# Reshaping an antibody interface with CHCHD7

The starting design is an antibody Fv modelled against human coiled-coil-helix-coiled-coil-helix domain-containing protein 7 (CHCHD7).

Target sequence: MPSVTQRLRDPDINPCLSESDASTRCLDENNYDRERCSTYFLRYKNCRRFWNSIVMQRRKNGVKPFMPTAAERDEILRAVGNMPY

Starting design: VH: EVQLVESGAEVKKPGSSVKVSCKASGGTFSDYSISWVRQAPGQGPEWMGGIIPIFGTAKYAPKFQGRVTITADDFAGTVYMELSSLRSEDTAMYYCAREDWSYYYYMDVWGKGTTVTVSS VL: QSVLTQPPSVSAAPGQKVTISCSGSSSNIGNNYVSWYQQLPGTAPKLLIYDNNKRPSGIPDRFSGSKSGTSATLGITGLQTGDEANYYCGTWDRSLNAGVVFGGGTKLTVL

A model of the two together, with the target as the first chain:
């Protein structure tokens, strides 16, 4: 079984991987000072909210997989027009 | 209603290591960091470090850097703290406590604690 | 020596008010939010106050917090014998690469 760390690094499982990396990088660069990283944390949380809402919509409509694949997510983001996070 | 549960009490010899686990009774740690805090008899609490399980990144207090390792498994279902090169001064109650990883530092839920005793 | 300084003990009669101070520096209390914890005998610490002056759900309003400069204060009114405990302040400290720091604690005795 892949570890938690391996699964969080898989772009087909974690739709917010780049936002997660940006948050981790901010923590590393700022000696773990969370207050200096609040903008990055907000982007990550907004990313999670957005994709969770898409998952909820797909569950409601019976569309599988419930978490869109990386390719499907690219299409959804292009259709939205503005980055939602 | 969320409870944190540490693994059971341990008695260890000097020079050995101990690994304590922490689980949430009703959920995961996806929105939280887990801190490890110890308290020697008659003393105040002492922060050892913490982990943000969803990011997989940990921070250690300087006093413990090099001796403590904090990890998480299974989508942050369990967090572990391992303390190596044990000494008698490491005898204490060890707590896990959670906090919102994206907010200000405060620990809103504490485990009941587990005793680690280091004796010859 | 503790980074955050608290008096070792305070006492007051049932029904009275007490305050517990916590003194720090600009690297901790002065620029970070303060939390307060109650530790009843034989139990884990319990959050009383966060963000300097906010109470979590279930904490009665006779517990209050404030911060001025590099000092924080916990206030307790209407003292009850069940309030006998150790009280700790906590906050983030930026100067020592240390992370979270706690005060040494204040033992409250209700006489």

All structures and binding outcomes here are computed, not measured. Residues are numbered sequentially along each chain, not by an antibody scheme.

The Fv sits across a target loop and its flanking helices. VH Ile52, Thr57 and Lys59 join VL Trp92 around target Tyr32, while VH Ser33, Glu99, Trp101 and Tyr105 hold target Arg34. VH Phe55 and Trp101 lie against target Phe41 and Tyr44, and VL Arg94 forms salt bridges with target Asp33 and Glu35.

## 1. VH Ile54Met/VL Asn97Tyr

VH Ile54, in CDR-H2, rests on target Tyr44, and VL Asn97, in CDR-L3, grazes target Asn31. In the prediction, the binder bearing both changes probably underperforms the start, which remains the working design.

No reliable pose emerges. Flexible methionine may fit less well than branched isoleucine, but either change could be responsible.

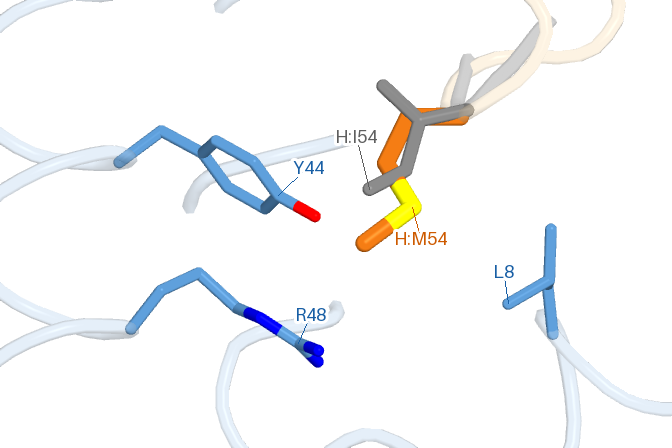
VH Ile54Met near target Leu8, Tyr44 and Arg48, with the old side chain gray, the new one orange and target residues blue. In every panel, a dashed line is a polar contact in that particular model; the discussion ignores those that don't recur across predictions.

## 2. VH Ser30Glu

VH Ser30, in CDR-H1, has no lasting contact with the target. Carrying glutamate here, the binder is predicted to underperform the working design.

The complex cannot be placed with confidence, so contacts do not explain the cost of this added negative charge.

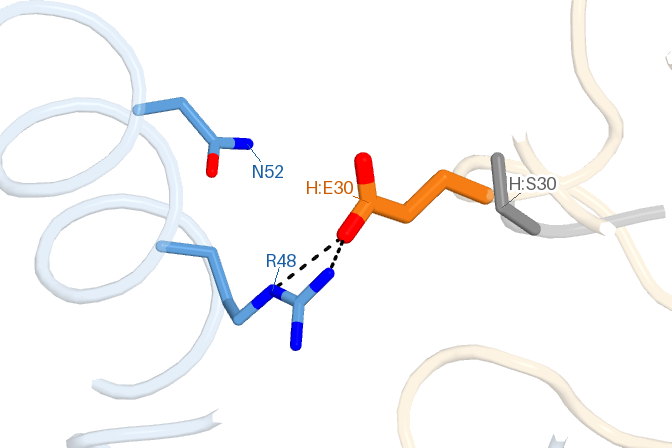
VH Ser30Glu with target Arg48 and Asn52.

## 3. VH Ile54Trp/VL Trp92His/VL Asn97Ser

VH Ile54 meets target Tyr44, VL Trp92 leans on target Tyr32, and VL Asn97 brushes target Asn31. Under these changes, predicted affinity goes down.

The binding geometry becomes uncertain. Extra bulk at VH 54 and a smaller ring at VL 92 are both plausible causes.

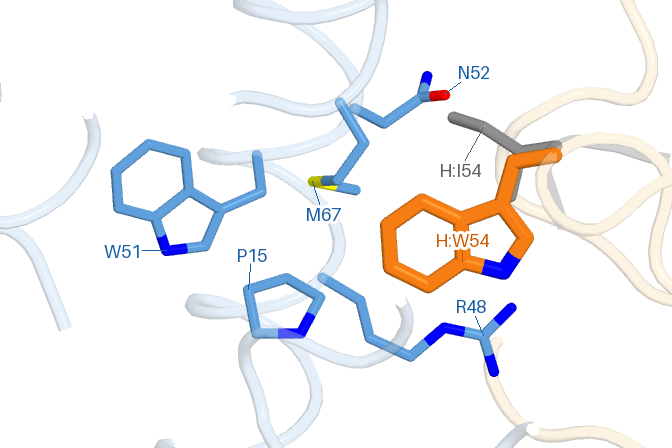
VH Ile54Trp near target Arg48, Trp51 and Asn52, with the old binder laid onto the new pose.

## 4. VH Ser33Ala/VH Tyr103Pro/VL Asn31Lys

VH Ser33, in CDR-H1, hydrogen-bonds to target Arg34, which VH Tyr103 in CDR-H3 only skims. VL Asn31, in CDR-L1, grazes target Glu35. The binder bearing these changes is predicted to underperform the working design.

There is no dependable pose to inspect. Proline restricts the backbone and lacks an amide hydrogen, so it may distort CDR-H3, though its effect is not isolated.

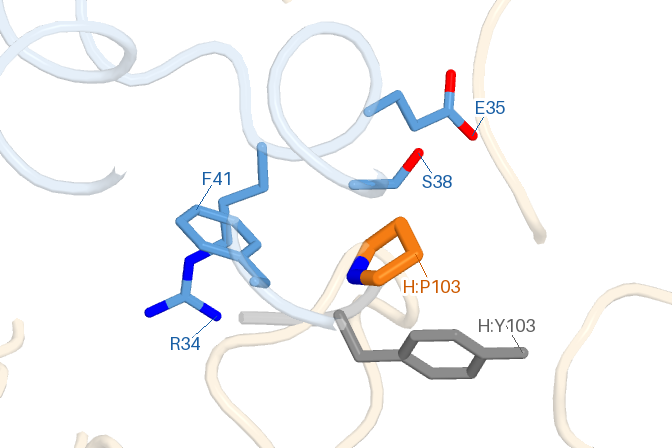
VH Tyr103Pro near target Arg34, Glu35, Ser38 and Phe41, with the old binder laid onto the new pose.

## 5. VH Ser33Ala/VH Pro62Gln/VH Tyr103Lys/VL Asn32His

VH Ser33 bonds to target Arg34 and VH Tyr103 skims it. Framework VH Pro62 has no stable target partner, and VL Asn32, in CDR-L1, brushes target Glu35. This candidate far outperforms the working design in modelled binding and replaces it.

VH Ala33 and Lys103 touch target Arg34 only lightly, VL His32 grazes target Asp33 and Glu35, and VH Gln62 stays unengaged. VH Ile54 leaves target Tyr44, and VL Arg94 loses its bridge to target Glu35. These contacts do not explain the gain, but they suggest that the serine's hydrogen bond is dispensable.

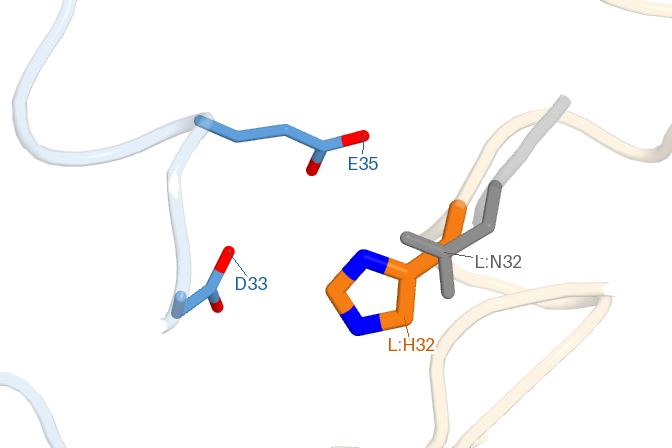
VL Asn32His with target Asp33 and Glu35.

## 6. VH Thr57Lys/VH Glu99Asp

VH Thr57, in CDR-H2, lies against target Thr24 and Tyr32 and hydrogen-bonds to the latter. VH Glu99, in CDR-H3, pairs with target Arg34. Under these changes, computed affinity holds steady, and the working design stays.

VH Lys57 gains a salt bridge to target Asp28, and the shorter VH Asp99 keeps the one to target Arg34. However, VH Trp101 and Tyr105 lose hydrogen bonds to that arginine, so gains and losses may cancel.

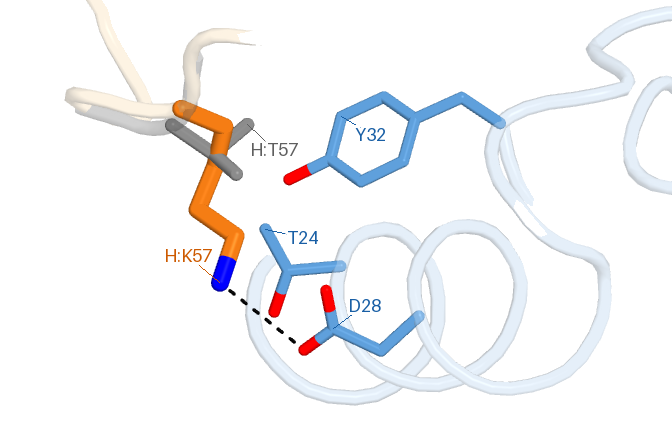
VH Thr57Lys with target Thr24, Asp28 and Tyr32.

## 7. VL Asn97Ser

In the working design, VL Asn97 makes no consistent target contact. The binder bearing serine is predicted to perform about the same, and the change is not kept.

Serine finds no partner either, which probably makes this exchange of small polar residues harmless.

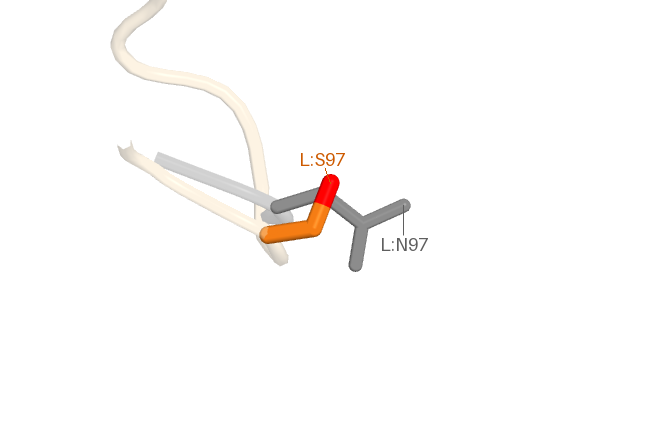
VL Asn97Ser, with no target residue close enough to draw.

## 8. VH Gly50Met/VH Glu99Asp/VH Tyr104Trp

VH Gly50, in CDR-H2, has no regular target contact. In CDR-H3, VH Glu99 pairs with target Arg34 and VH Tyr104 rests on target Glu35. This candidate matches the working design in predicted binding and is set aside.

VH Met50 reaches target Tyr32, and VH Trp104 adds a hydrogen bond to target Glu35. VH Asp99 keeps its salt bridge but loses packing against the arginine, possibly offsetting those additions.

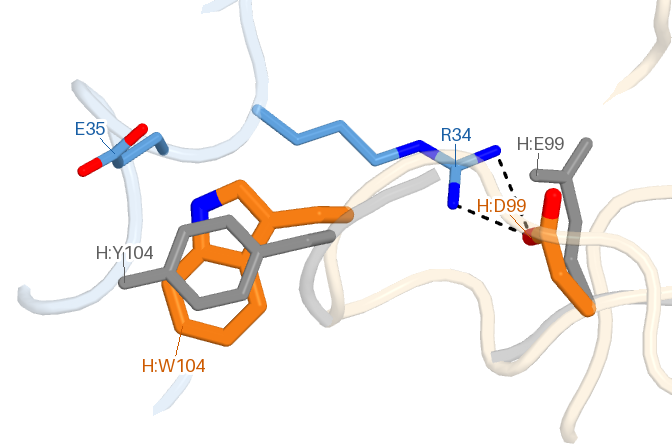
VH Tyr104Trp/VH Glu99Asp with target Arg34 and Glu35.

## 9. VH Gly56Asp/VL Asn31Arg

VH Gly56, in CDR-H2, has no steady partner, while VL Asn31 skims target Glu35. Under these changes, expected affinity falls.

Neither new charge forms a salt bridge with the target, and VH Thr57 slips off target Thr24, although other contacts appear. Glycine permits backbone angles that other residues resist, so its loss may strain the loop.

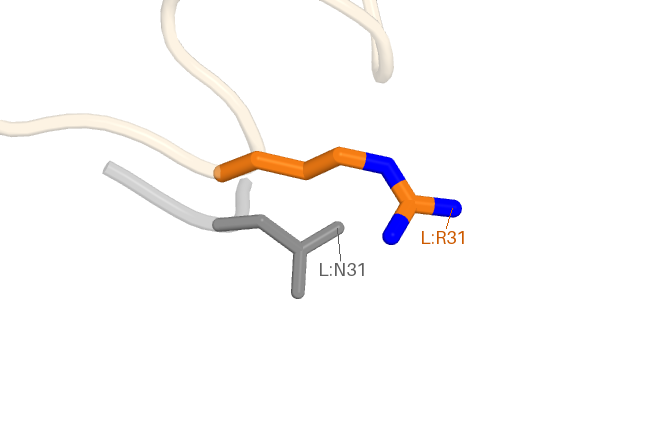
VL Asn31Arg, with no target residue near enough to show.

## 10. VH Gly50Met/VH Tyr104Trp/VH Met107Phe

Of these residues, only VH Tyr104 consistently meets the target, at Glu35. The binder bearing all three changes is predicted to outperform the working design and takes its place.

VH Met50 settles against target Tyr32, supplying nonpolar surface that glycine lacks, and VH Trp104 rests on target Glu35. VH Phe107 has no stable target contact but might support CDR-H3. The contrast with candidate 8 could reflect that phenylalanine, the retained VH Glu99, or both.

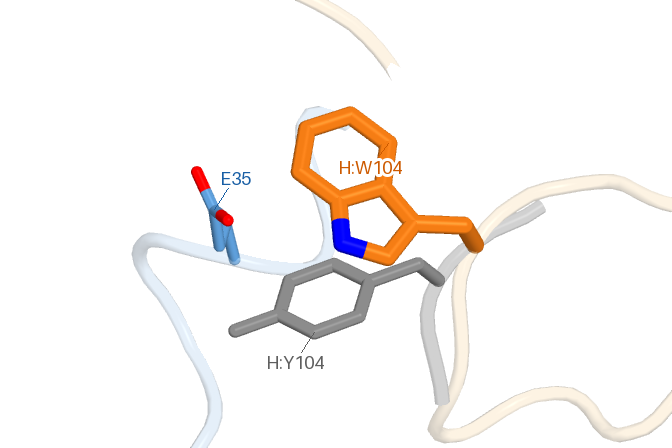
VH Tyr104Trp with target Glu35.

## 11. VH Thr57Lys

VH Thr57 still touches target Thr24 and both packs against and hydrogen-bonds to target Tyr32. Carrying lysine, the binder probably underperforms the working design in modelled binding.

VH Lys57 bridges to target Asp28 but gives up target Tyr32. A salt bridge must pay for displacing water from its charges, and this one may not also cover the lost contacts.

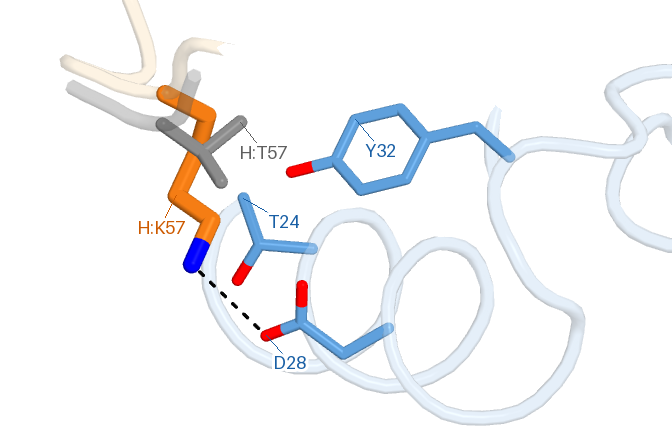
VH Thr57Lys beside target Thr24, Asp28 and Tyr32.

## 12. VH Ser30Tyr/VL His32Asn/VL Asn97Tyr

VH Ser30 and VL His32 have no persistent contacts here, and VL Asn97 brushes target Asn31. Under these changes, predicted affinity dips slightly.

VH Tyr30 reaches target Arg48, while both new VL residues stay unengaged. Salt bridges also link VH Asp74 to target Arg7 and VL Arg94 to target Glu35. These added contacts leave the small decline unexplained.

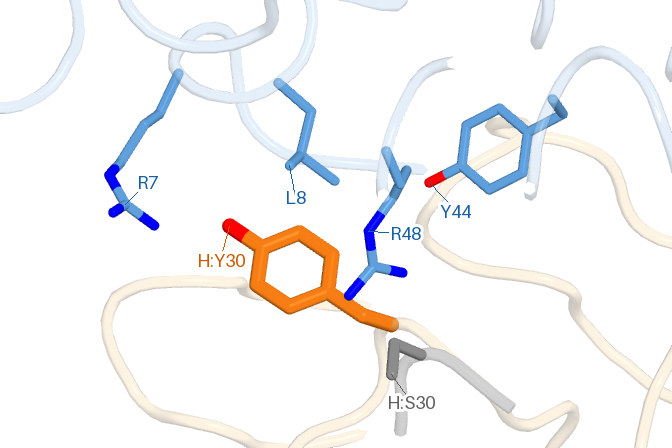
VH Ser30Tyr with target Arg7, Leu8, Tyr44 and Arg48.

## 13. VH Thr57Lys/VH Glu99Asp/VL His32Asn

VH Thr57 contacts target Thr24 and Tyr32, VH Glu99 pairs with target Arg34, and VL His32 has no regular partner. The binder bearing these changes slightly outperforms the working design in the prediction and is carried forward.

VH Lys57 bridges to target Asp28 while resting on both Thr24 and Tyr32. VH Asp99 holds target Arg34, and framework VH Asp73 picks up target Val4 and Arg7, though VH Lys59 loses its bond to target Asn31. Given candidates 6 and 11, the lysine's value seems to depend on its surroundings.

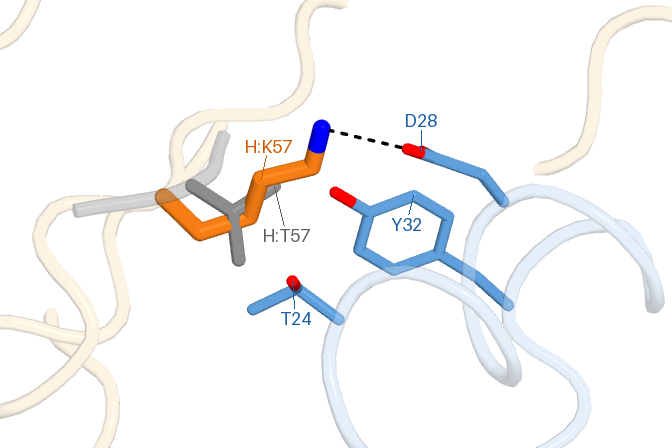
VH Thr57Lys among target Thr24, Asp28 and Tyr32.

## 14. VH Trp104Lys

VH Trp104 lies against target Glu35 and hydrogen-bonds to it. Carrying lysine, the binder matches the working design in computed binding, so tryptophan stays.

VH Lys104 merely grazes target Arg34 and Glu35 and forms no salt bridge. The ring's contacts therefore appear to contribute little.

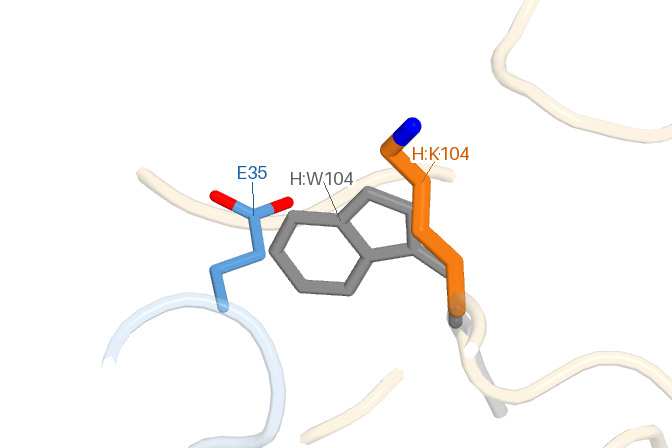
VH Trp104Lys with target Glu35.

## 15. VH Trp101Asn

VH Trp101, in CDR-H3, spreads across target Phe41, Tyr44 and Lys45 and has a backbone hydrogen bond with target Arg34. Under this change, predicted affinity goes down.

VH Asn101 hydrogen-bonds to target Arg34 but leaves the helical patch, and VH Met50 loses target Tyr32. New hydrogen bonds apparently cannot replace the broad nonpolar surface of the indole ring.

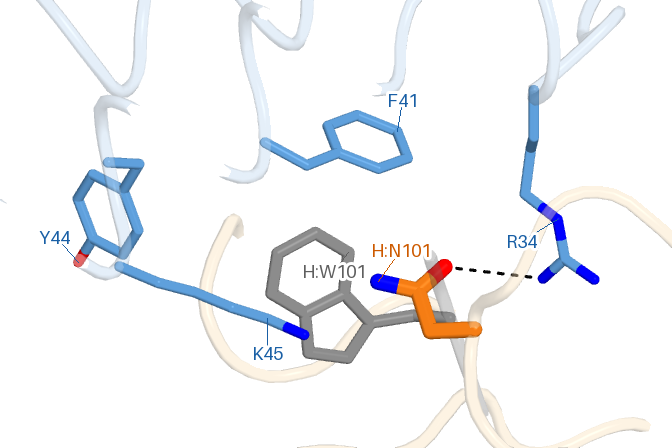
VH Trp101Asn with target Arg34, Phe41, Tyr44 and Lys45.

## The resulting design

Candidate 13 is the best overall, with a confidently modelled interface and far better predicted binding than the start. Its VH carries Ser33Ala/Gly50Met/Thr57Lys/Pro62Gln/Glu99Asp/Tyr103Lys/Tyr104Trp/Met107Phe, and its VL is back to the starting sequence.

Final design: VH: EVQLVESGAEVKKPGSSVKVSCKASGGTFSDYAISWVRQAPGQGPEWMGMIIPIFGKAKYAQKFQGRVTITADDFAGTVYMELSSLRSEDTAMYYCARDDWSKWYYFDVWGKGTTVTVSS VL: QSVLTQPPSVSAAPGQKVTISCSGSSSNIGNNYVSWYQQLPGTAPKLLIYDNNKRPSGIPDRFSGSKSGTSATLGITGLQTGDEANYYCGTWDRSLNAGVVFGGGTKLTVL

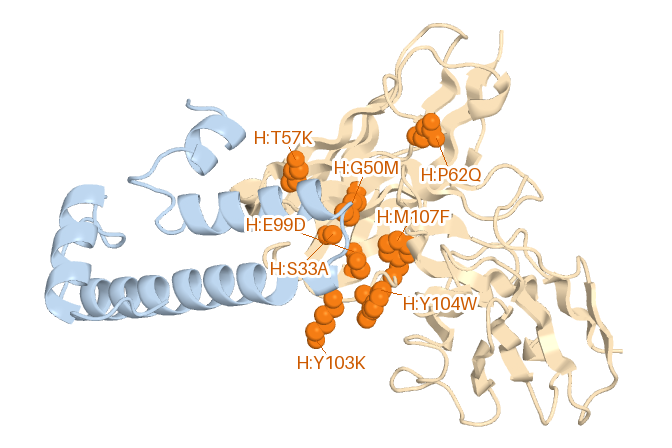
The whole final complex, with the target pale blue, the binder pale orange and side chains that differ from the start as orange spheres.

## What CHCHD7 wants from a binder

The predictions favor a large aromatic at VH 101, covering target Phe41, Tyr44 and Lys45. The best design also keeps VH Phe55 on the helices and holds target Arg34 with an acid at VH 99, VH Tyr105 and backbone hydrogen bonds. It surrounds target Tyr32 with VH Met50, Lys57 and Lys59 and VL Trp92. Lysine at VH 57 reaches target Asp28, but is favored only alongside other changes.

The largest predicted gain comes with a group including VH Ala33, Gln62 and Lys103, so these are best kept together. VH 104 tolerates lysine, and VL 97 tolerates serine.

The predictions disfavor asparagine at VH 101 and glutamate at VH 30. Less certainly, because they appear only in combinations, they discourage methionine or tryptophan at VH 54, aspartate at VH 56, proline at VH 103, positive charge at VL 31, histidine at VL 92 and tyrosine at VL 97.